# Computed mutational analysis of an 85-residue minibinder against a putative NAD(P)H nitroreductase

The target was a putative NAD(P)H nitroreductase from Bacteroidota; the sequence used may be one domain of it. The chosen site poses a mixed chemical problem. Arginine and lysine side chains crowd it, so it is strongly basic, yet among them lies a hydrophobic patch with aromatic residues. A binder must deal with both the charge and the greasy surface. The structures and binding changes described here are a computational model's predictions; none was measured.

Target sequence: MNKQDITELIKSRRSIFPRQYSGEKIADEIVAEMLETANWAPTHKYTEPWRFKVFRGEALEKLVGFQKQLYIANTPAEEIKDAKLKVFDETPLQTSHIIAIVMHRNPIVPEMEEIASVAMAVQNLWLTVSAYGYGGYWSTGNGTFSAAMHQWLQLDENHQLMGFFYIGVPAEPLQQGRRRPMDEKVQWM

Starting design: MNTELATEAEAIKALDAFEKFAAEYAEGSEEKKERIEKVLSMIYFAGEIDKDVLEALEAFAESGGDAEEKLAELEDAVDVQFQNQ

Structure prediction before any mutation:
């Protein structure tokens, strides 16, 4: 793989939301192949802090159903949006897999370094998802950081949910991304 | 591009006005209904909007004879915000 190929892959990665998925399901063994690349992120003192809970089928439906229940429980009745309820109802039909991104904390390493390591693992996964022609999205909304979600996922005190990674088959053409120029972000010393 | 996020209060107000106008605008047209539903689905799934999307929501809700132009501009703003991530 030449330098241009890897550069173009990295630039082409986009957030692709469940509404943009076709509903086609990706085989579990393909998802496992893509997840293997997350295991090659850098890690300090070999803590390897990334953990993944993979949801599909009925389990995926139950997870999104729980997210919907949290939205309803935490939103005054007069502020509940029917369009958002519809999003929860449609997401399981659109999405192939949802992966709970979990950090296992080892106190011998500063928390910031383990957070960064998990984020690098998720980026490896995301680049691989893009390379396979699939869509991905890392979500931290809808009660992700609540005590209720932590308990529902059966996480203990040494684990922190970092978000949910959605995976699906795109049904729409991808658009080119944009970034501001690097000259304001780089200082050569 | 204005990537600053709208406040929750601004977003709620703009979306309420948008949904009321959009219901009238799309009446009798499945094509228009699908476009409106896609915009709302993207926004409500993400749970946030930037100031460009906020302004486009407001411009569509306040439009008259240029409503189709304003809807197209809103669709573009949504694509920019959410496909640039």
């Amino acid at each position: 793989m030449n330098k241009q190929d890897i550069t173009e892959l990295i630039k082409s990665r986009r957030s692709i939301f469940p509404r943009q998925y076709s509903g086609e399901k990706i085989a579990d063994e393909i998802v496992a192949e893509m997840l293997e690349t997350a295991n090659w992120a850098p890690t300090h003192k070999y803590t390897e802090p990334w953990r993944f809970k993979v949801f599909r089928g009925e389990a995926l439906e139950k997870l999104v159903g729980f997210q919907k229940q949290l939205y309803i429980a935490n939103t005054p009745a007069e502020e509940i949006k029917d369009a958002k309820l519809k999003v929860f109802d449609e997401t399981p039909l659109q999405t192939s897999h949802i992966i709970a991104i979990v950090m296992h904390r080892n106190p011998i390493v500063p928390e910031m370094e383990e957070i960064a390591s998990v984020a690098m693992a998720v980026q490896n996964l995301w680049l691989t998802v893009s390379a396979y022609g699939y869509g991905g999205y890392w979500s931290t909304g809808n009660g992700t950081f609540s005590a209720a979600m932590h308990q529902w996922l059966q996480l203990d005190e040494n684990h922190q949910l970092m978000g949910f990674f959605y995976i699906g088959v795109p049904a729409e053409p991808l658009q080119q991304g944009r970034r501001r120029p690097m000259d304001e972000k780089v200082q050569w010393m | 591009m204005n990537t600053e996020l709208a406040t929750e209060a601004e977003a709620i107000k703009a979306l309420d006005a948008f949904e009321k106008f959009a219901a009238e605008y799309a009446e009798g047209s499945e094509e228009k209904k699908e476009r409106i539903e896609k915009v709302l689905s993207m926004i409500y799934f993400a749970g946030e909007i930037d100031k460009d999307v906020l302004e486009a929501l407001e411009a569509f809700a306040e439009s008259g004879g240029d409503a189709e132009e304003k809807l197209a501009e809103l669709e573009d703003a949504v694509d920019v915000q959410f496909q640039n991530q």

In the modelled starting complex, helix 2 of the binder lay across the site. Its Phe45 sat in the hydrophobic patch formed by target residues Phe17, Pro18, Val87, Tyr137 and Tyr166, while its acidic residues faced target Arg19 and Lys86. Helix 4 and the C-terminal end covered the target's arginine-rich loops. Each design below carried its mutations on the best design so far and was compared with it.

## p.Asn84Ser

This mutation, near the end of helix 4, gave a poorer predicted binder, and the starting design was retained. Asn84 had lain against target Gly177 and Arg178, with its side chain hydrogen-bonded to the backbone of Arg178 and its own backbone bonded to Arg179. Ser84 kept only the backbone bond to Arg179. The shorter serine side chain probably reached too little of the loop.

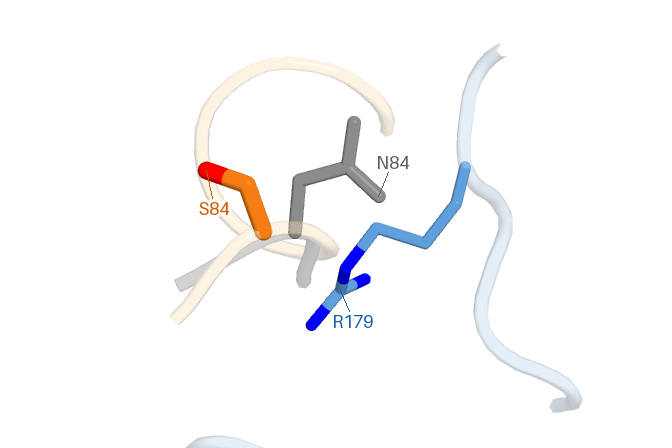
Close-up of p.Asn84Ser near target Arg179, with the old side chain in gray, the new one in orange and target residues in blue; the old binder is laid onto the new pose. These views use one predicted model apiece and draw its polar contacts as dashes; the text follows the consensus of the predictions, so the two can differ.

## p.Glu37Ile

Predicted binding was greatly reduced by this helix 2 mutation, and the starting design stayed in place. Glu37 had formed a salt bridge with target Lys86 and a backbone hydrogen bond to Arg19. The model could not place the isoleucine variant with confidence, so its contacts cannot be compared. An uncharged side chain cannot form the salt bridge, which may account for part of the loss.

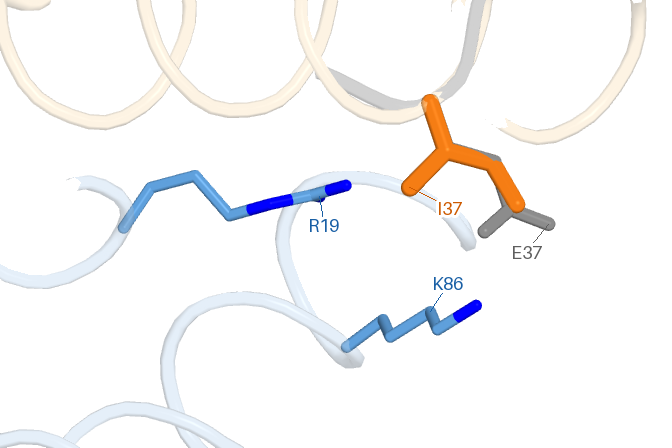
Close-up of p.Glu37Ile near target Arg19 and Lys86, with the variant laid onto the earlier design's pose.

## p.Leu40Gln

Computed binding was essentially unchanged by this helix 2 mutation, which was not carried forward. Leu40 had rested against target Ala83, and Gln40 did the same. Elsewhere, binder Glu19 gained a contact with target Lys81. Ala83 is small, and it seemingly offered leucine little that glutamine could not match.

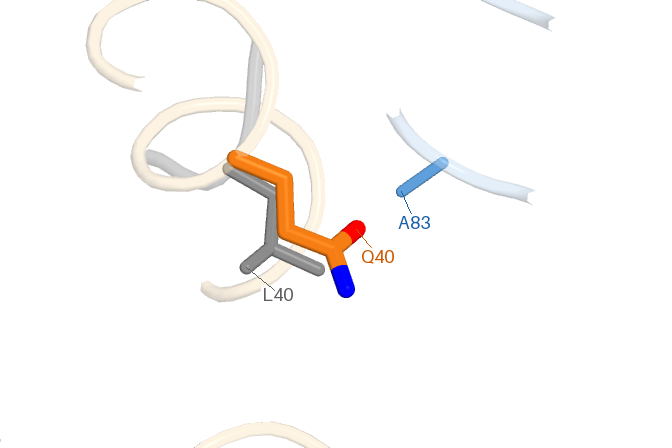
Close-up of p.Leu40Gln beside target Ala83.

## p.Ile12Phe, p.Met42Leu and p.Gly47Asp

Together, these mutations in helix 1, helix 2 and the following loop gave a better predicted binder, which became the best design so far. Ile12 had made no steady contact with the target; Phe12 lay against Glu79 and Lys81. Leu42 kept the contact that Met42 had made with Phe17. Gly47 had also been without a steady contact, whereas Asp47 formed a salt bridge with Lys84 and a side-chain hydrogen bond to the backbone of Asn142. The new acid suits a basic surface, but the three mutations were never separated, so none can be credited alone.

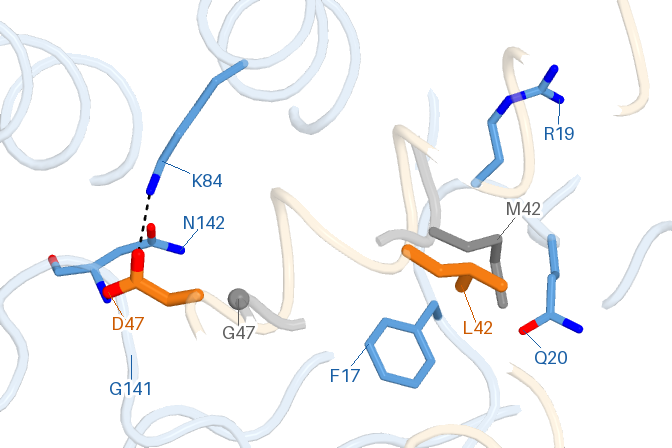
Close-up of p.Met42Leu and p.Gly47Asp, with target Phe17, Lys84, Gly141 and Asn142 among the residues drawn.

## p.Phe82Lys

This helix 4 mutation came out behind in the prediction and was dropped. Both Phe82 and Lys82 touched target Phe17. Around them, binder Lys38 gained a contact with Arg19 and Ala46 one with Phe17, but the backbone hydrogen bond from Phe45 to Asn142 disappeared, as did the salt bridges from Asp79 to Arg14 and Arg178. Replacing an aromatic ring with a positive charge was probably a poor exchange at this basic site.

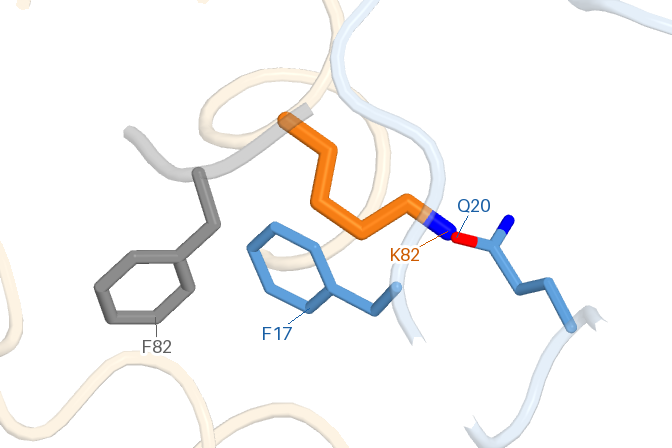
Close-up of p.Phe82Lys near target Phe17 and Gln20.

## p.Lys38Thr

Predicted affinity held steady with this helix 2 mutation, and the best design so far was kept. Lys38 had formed a salt bridge with target Glu172. Thr38 lost it and made only marginal contact with Arg19, while the side chain of binder Gln83 gained a hydrogen bond to the backbone of Ser15. The salt bridge to Glu172 apparently contributed little to the prediction.

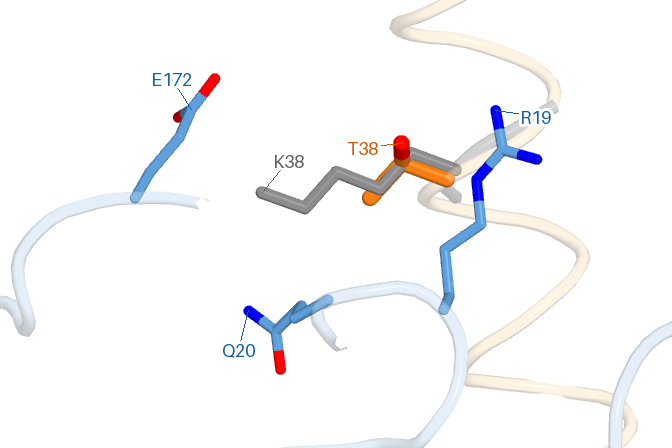
Close-up of p.Lys38Thr near target Arg19, Gln20 and Glu172.

## p.Phe82Ala

Computed binding went down sharply with this mutation, which was set aside. Ala82 still touched target Phe17, as Phe82 had. However, the salt bridge from Asp79 to Arg178 and the backbone hydrogen bonds from Gln83 to Arg14 and Ser15 were absent. Alanine is much smaller than phenylalanine and has no ring, so it probably supported this part of the interface less well.

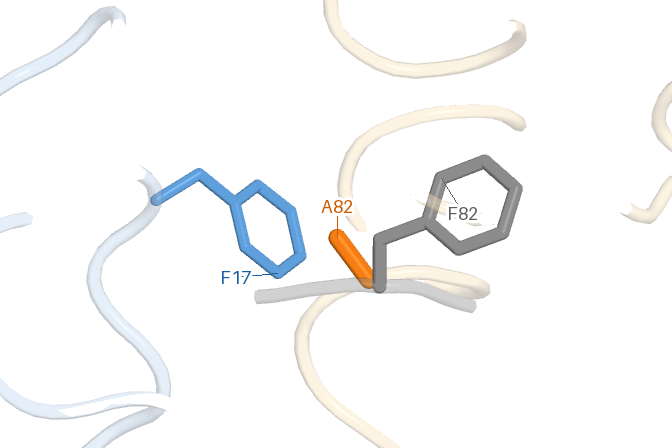
Close-up of p.Phe82Ala beside target Phe17.

## p.Lys38Phe

With phenylalanine at position 38, the protein was a better predicted binder and became the best design so far. The salt bridge from Lys38 to target Glu172 was given up, and Phe38 instead lay against Arg19 and Gln20. An aromatic ring can stack well on the long side chain of an arginine, a likely reason for the gain.

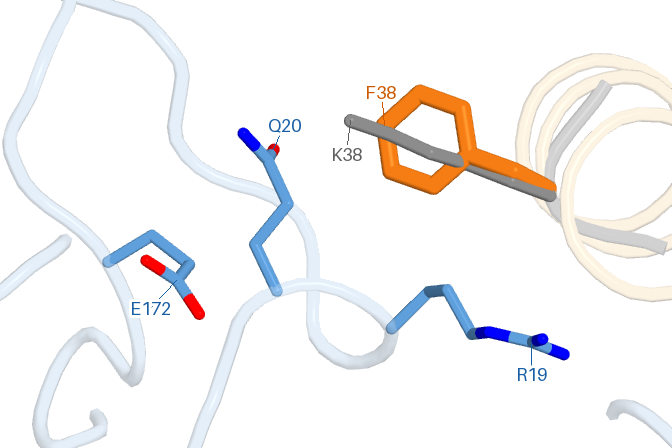
Close-up of p.Lys38Phe near target Arg19, Gln20 and Glu172.

## p.Asp16Thr

This helix 1 mutation also came out ahead in the prediction, and it was carried forward as the best design so far. Asp16 had formed a salt bridge with target Lys81; Thr16 made a hydrogen bond to the same lysine. Losing a charge pair would not ordinarily be expected to help, and the contacts do not explain why it did here.

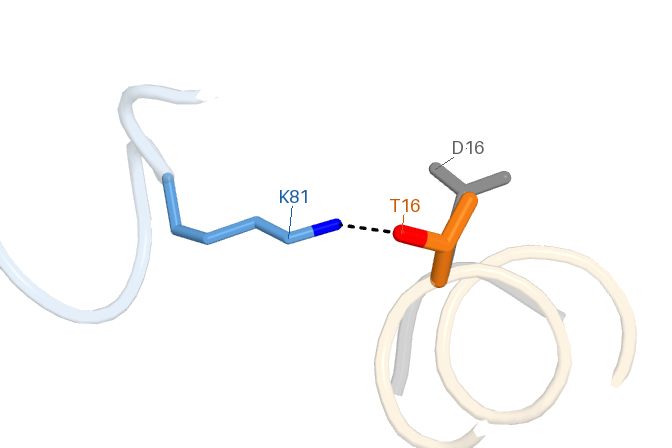
Close-up of p.Asp16Thr beside target Lys81.

## p.Glu37Asp

Shortening this acid left predicted binding unchanged, and Glu37 was retained. Both Glu37 and Asp37 formed salt bridges with target Arg19 and Lys86. The preserved negative charge probably explains why the two were equivalent in the prediction.

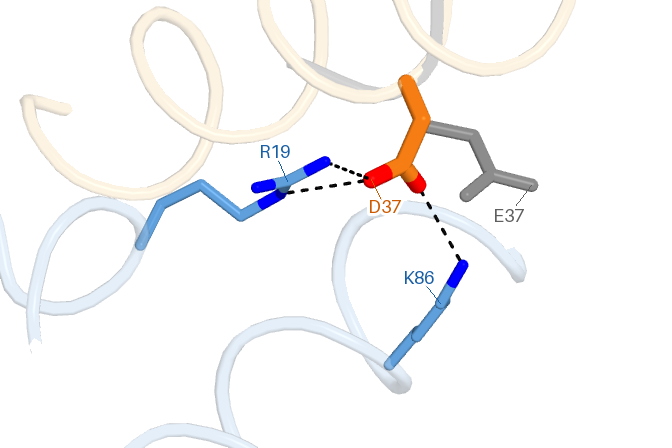
Close-up of p.Glu37Asp near target Arg19 and Lys86.

## p.Asp79Asn

Predicted binding was about the same after this helix 4 mutation, which was not adopted. Asp79 had paired with target Arg178 in a salt bridge; Asn79, which is neutral, formed a hydrogen bond to Gln175 instead. The new polar contact may have compensated for the lost charge pair.

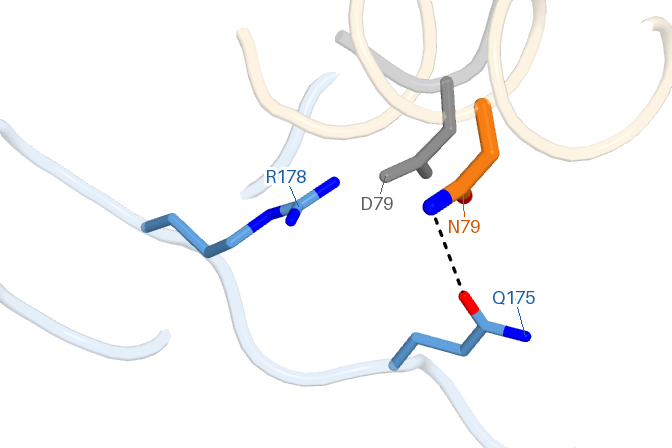
Close-up of p.Asp79Asn near target Gln175 and Arg178.

## p.Ala46Ser, p.Asp47Glu and p.Phe82Leu

This triple mutant was a far poorer predicted binder, so the best design so far was kept. Ala46 had made slight contact with target Phe17, Tyr137 and Gly141. Asp47 had bridged to Lys84, hydrogen-bonded through its side chain to the backbone of Asn142, and rested on Gly141 and Asn142. Phe82 had covered Phe17. None of the replacements could be placed confidently, so the contacts do not show which mutation did the harm.

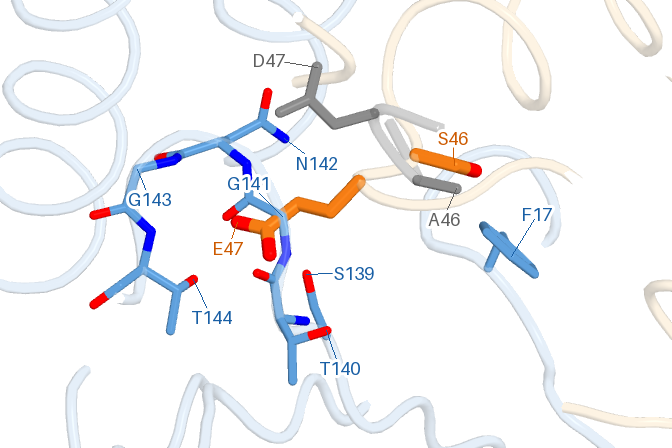
Close-up of p.Ala46Ser and p.Asp47Glu, with target Phe17, Gly141 and Asn142 among the residues drawn; the variant is laid onto the earlier design's pose.

## p.Tyr44Arg, p.Phe45His and p.Gln85Lys

Predicted affinity fell steeply for this combination, and it was discarded. Tyr44 had lain against target Lys81, Ala83 and Lys84. Phe45 had filled the patch of Phe17, Pro18, Val87, Tyr137 and Tyr166, with a backbone hydrogen bond to Asn142, and the backbone of Gln85 had bonded to Arg13 and Ser15. The model gave no trustworthy placement for the variant. Adding arginine and lysine beside a basic surface probably caused repulsion, though the share of each mutation is unknown.

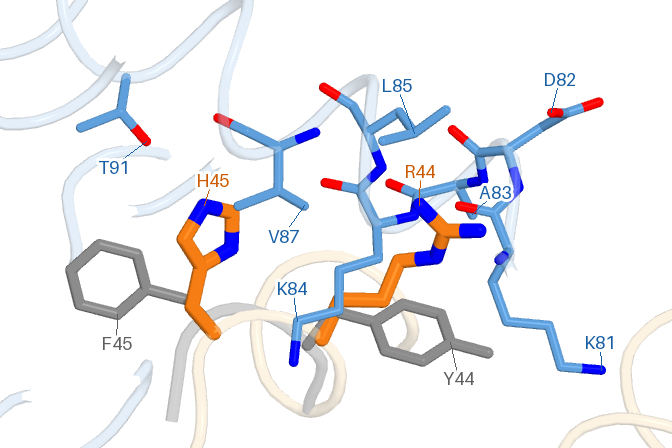
Close-up of p.Tyr44Arg and p.Phe45His, with target Lys81, Ala83, Lys84 and Val87 among the residues drawn; the variant is laid onto the earlier design's pose.

## p.Phe38Tyr, p.Phe45Leu and p.Ala46Phe

Computed binding dropped by a wide margin with these helix 2 mutations, and the best design so far stood. Tyr38 kept the contact with target Arg19 but lost the one with Gln20. Leu45 touched only Phe17 and Tyr137, missing Pro18, Val87 and Tyr166 as well as the backbone bond to Asn142. Phe46 gained fuller contact with Phe17 and Tyr137. Elsewhere, the Glu37 salt bridge with Arg19 and the Asp47 contacts with Gly141 and Asn142 were lost. The smaller Leu45 probably filled the patch less completely, but the mutations were not tested apart.

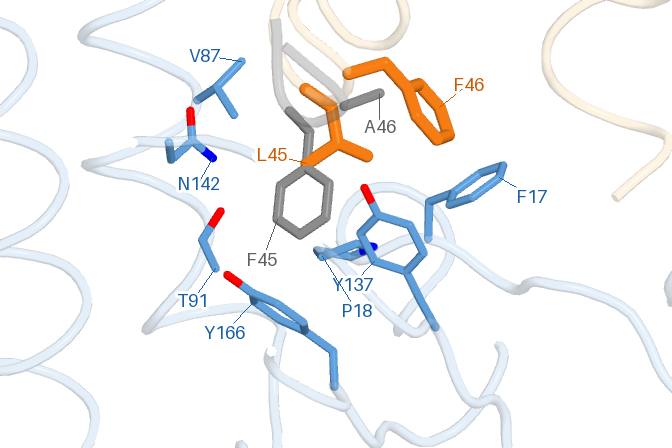
Close-up of p.Phe45Leu and p.Ala46Phe, with target Phe17, Val87, Tyr137 and Tyr166 among the residues drawn.

## p.Ser41Val, p.Gln83Glu and p.Asn84Glu

This set produced a much poorer predicted binder and was rejected. Ser41 had rested on target Arg19, and Gln83 had lightly contacted Arg14, Ser15, Phe17 and Gln20. Asn84 had bonded to Arg178 and Arg179 through its side chain and backbone. No confident placement emerged for the variant. Acids might seem suited to an arginine-rich loop, yet they did not rescue this combination, and the contacts do not say why.

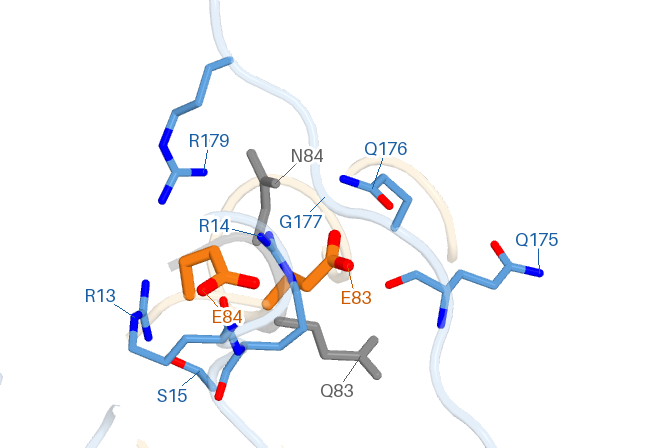
Close-up of p.Gln83Glu and p.Asn84Glu, with target Arg13, Arg14, Ser15 and Arg179 among the residues drawn; the variant is laid onto the earlier design's pose.

## p.Val80Tyr

Predicted binding did not move appreciably with this helix 4 mutation, and Val80 was kept. Val80 had only grazed target Arg178, whereas Tyr80 lay more firmly against it. Binder Gln83 also gained a backbone hydrogen bond with Ser15 and a contact with Phe17. The contacts do not explain why these additions brought no predicted benefit.

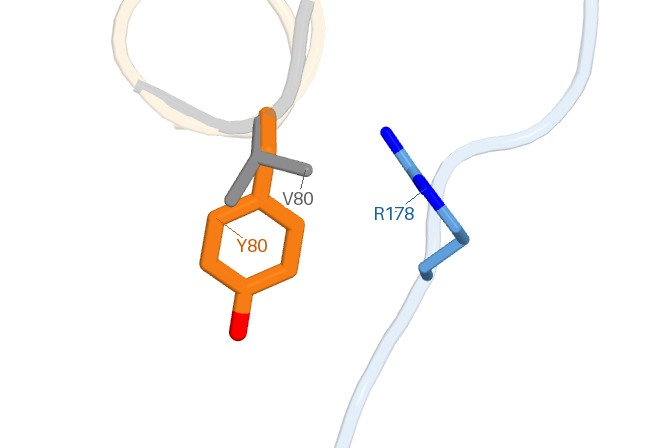
Close-up of p.Val80Tyr beside target Arg178.

## p.Glu34Ile

Computed binding stayed level with this helix 2 mutation, and Glu34 was retained. Its salt bridge with target Arg19 was lost, and Ile34 made only slight contact with that arginine. Other binder residues, including Glu37 and Phe38, still engaged Arg19, which may be why the loss was tolerated.

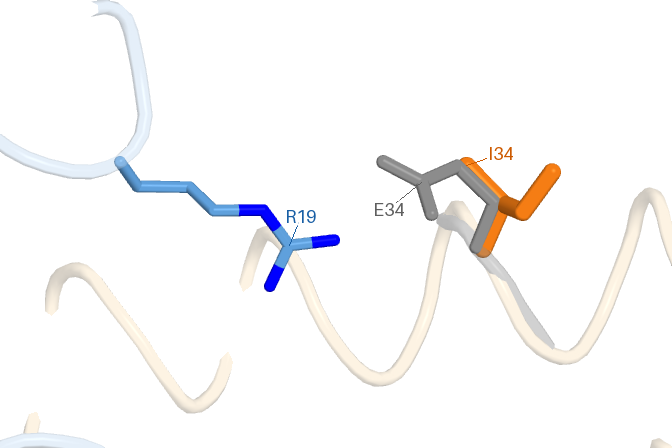
Close-up of p.Glu34Ile beside target Arg19.

## The best design overall

The best design overall was the one completed by p.Asp16Thr. It combined p.Ile12Phe, p.Asp16Thr, p.Lys38Phe, p.Met42Leu and p.Gly47Asp, and was a far better predicted binder than the starting design.

Final design: MNTELATEAEAFKALTAFEKFAAEYAEGSEEKKERIEFVLSLIYFADEIDKDVLEALEAFAESGGDAEEKLAELEDAVDVQFQNQ

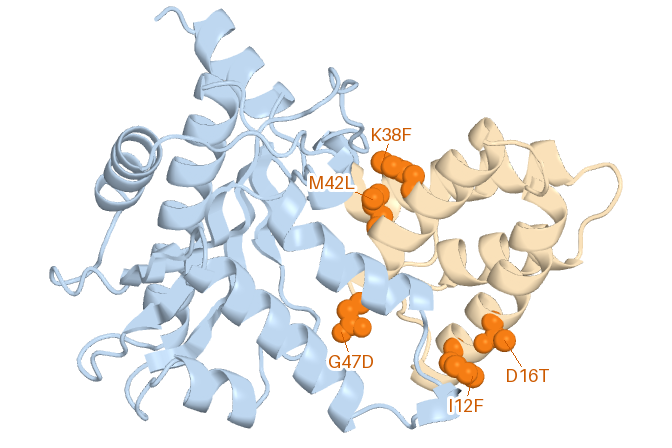
The whole final complex, with the target in pale blue, the binder in pale orange and the side chains that differ from the start as orange spheres.

## What this target wants from a binder

The predictions favor a large aromatic residue at binder position 82, against target Phe17: lysine was worse there and alanine far worse. They also suggest keeping Phe45 in the hydrophobic patch, although histidine and leucine were tried there only alongside other mutations. At position 38, phenylalanine against Arg19 and Gln20 was favored over lysine or threonine.

At position 37, an acid facing Arg19 and Lys86 appears important, since aspartate matched glutamate while isoleucine was far worse. Not every acid mattered equally: Glu34 and Asp79 could each be neutralized without a predicted cost, and threonine was preferred to aspartate at position 16. Asp47, facing Lys84 and Asn142, arrived with a favorable set, but its own share is unproven.

At position 84, asparagine was favored over the shorter serine; glutamate was tried only in a poor combination. Positions 40 and 80 tolerated the changes tested. Overall, the predictions advise against shrinking the aromatic anchor at position 82, removing the acid at position 37, or placing new positive charge against this basic surface.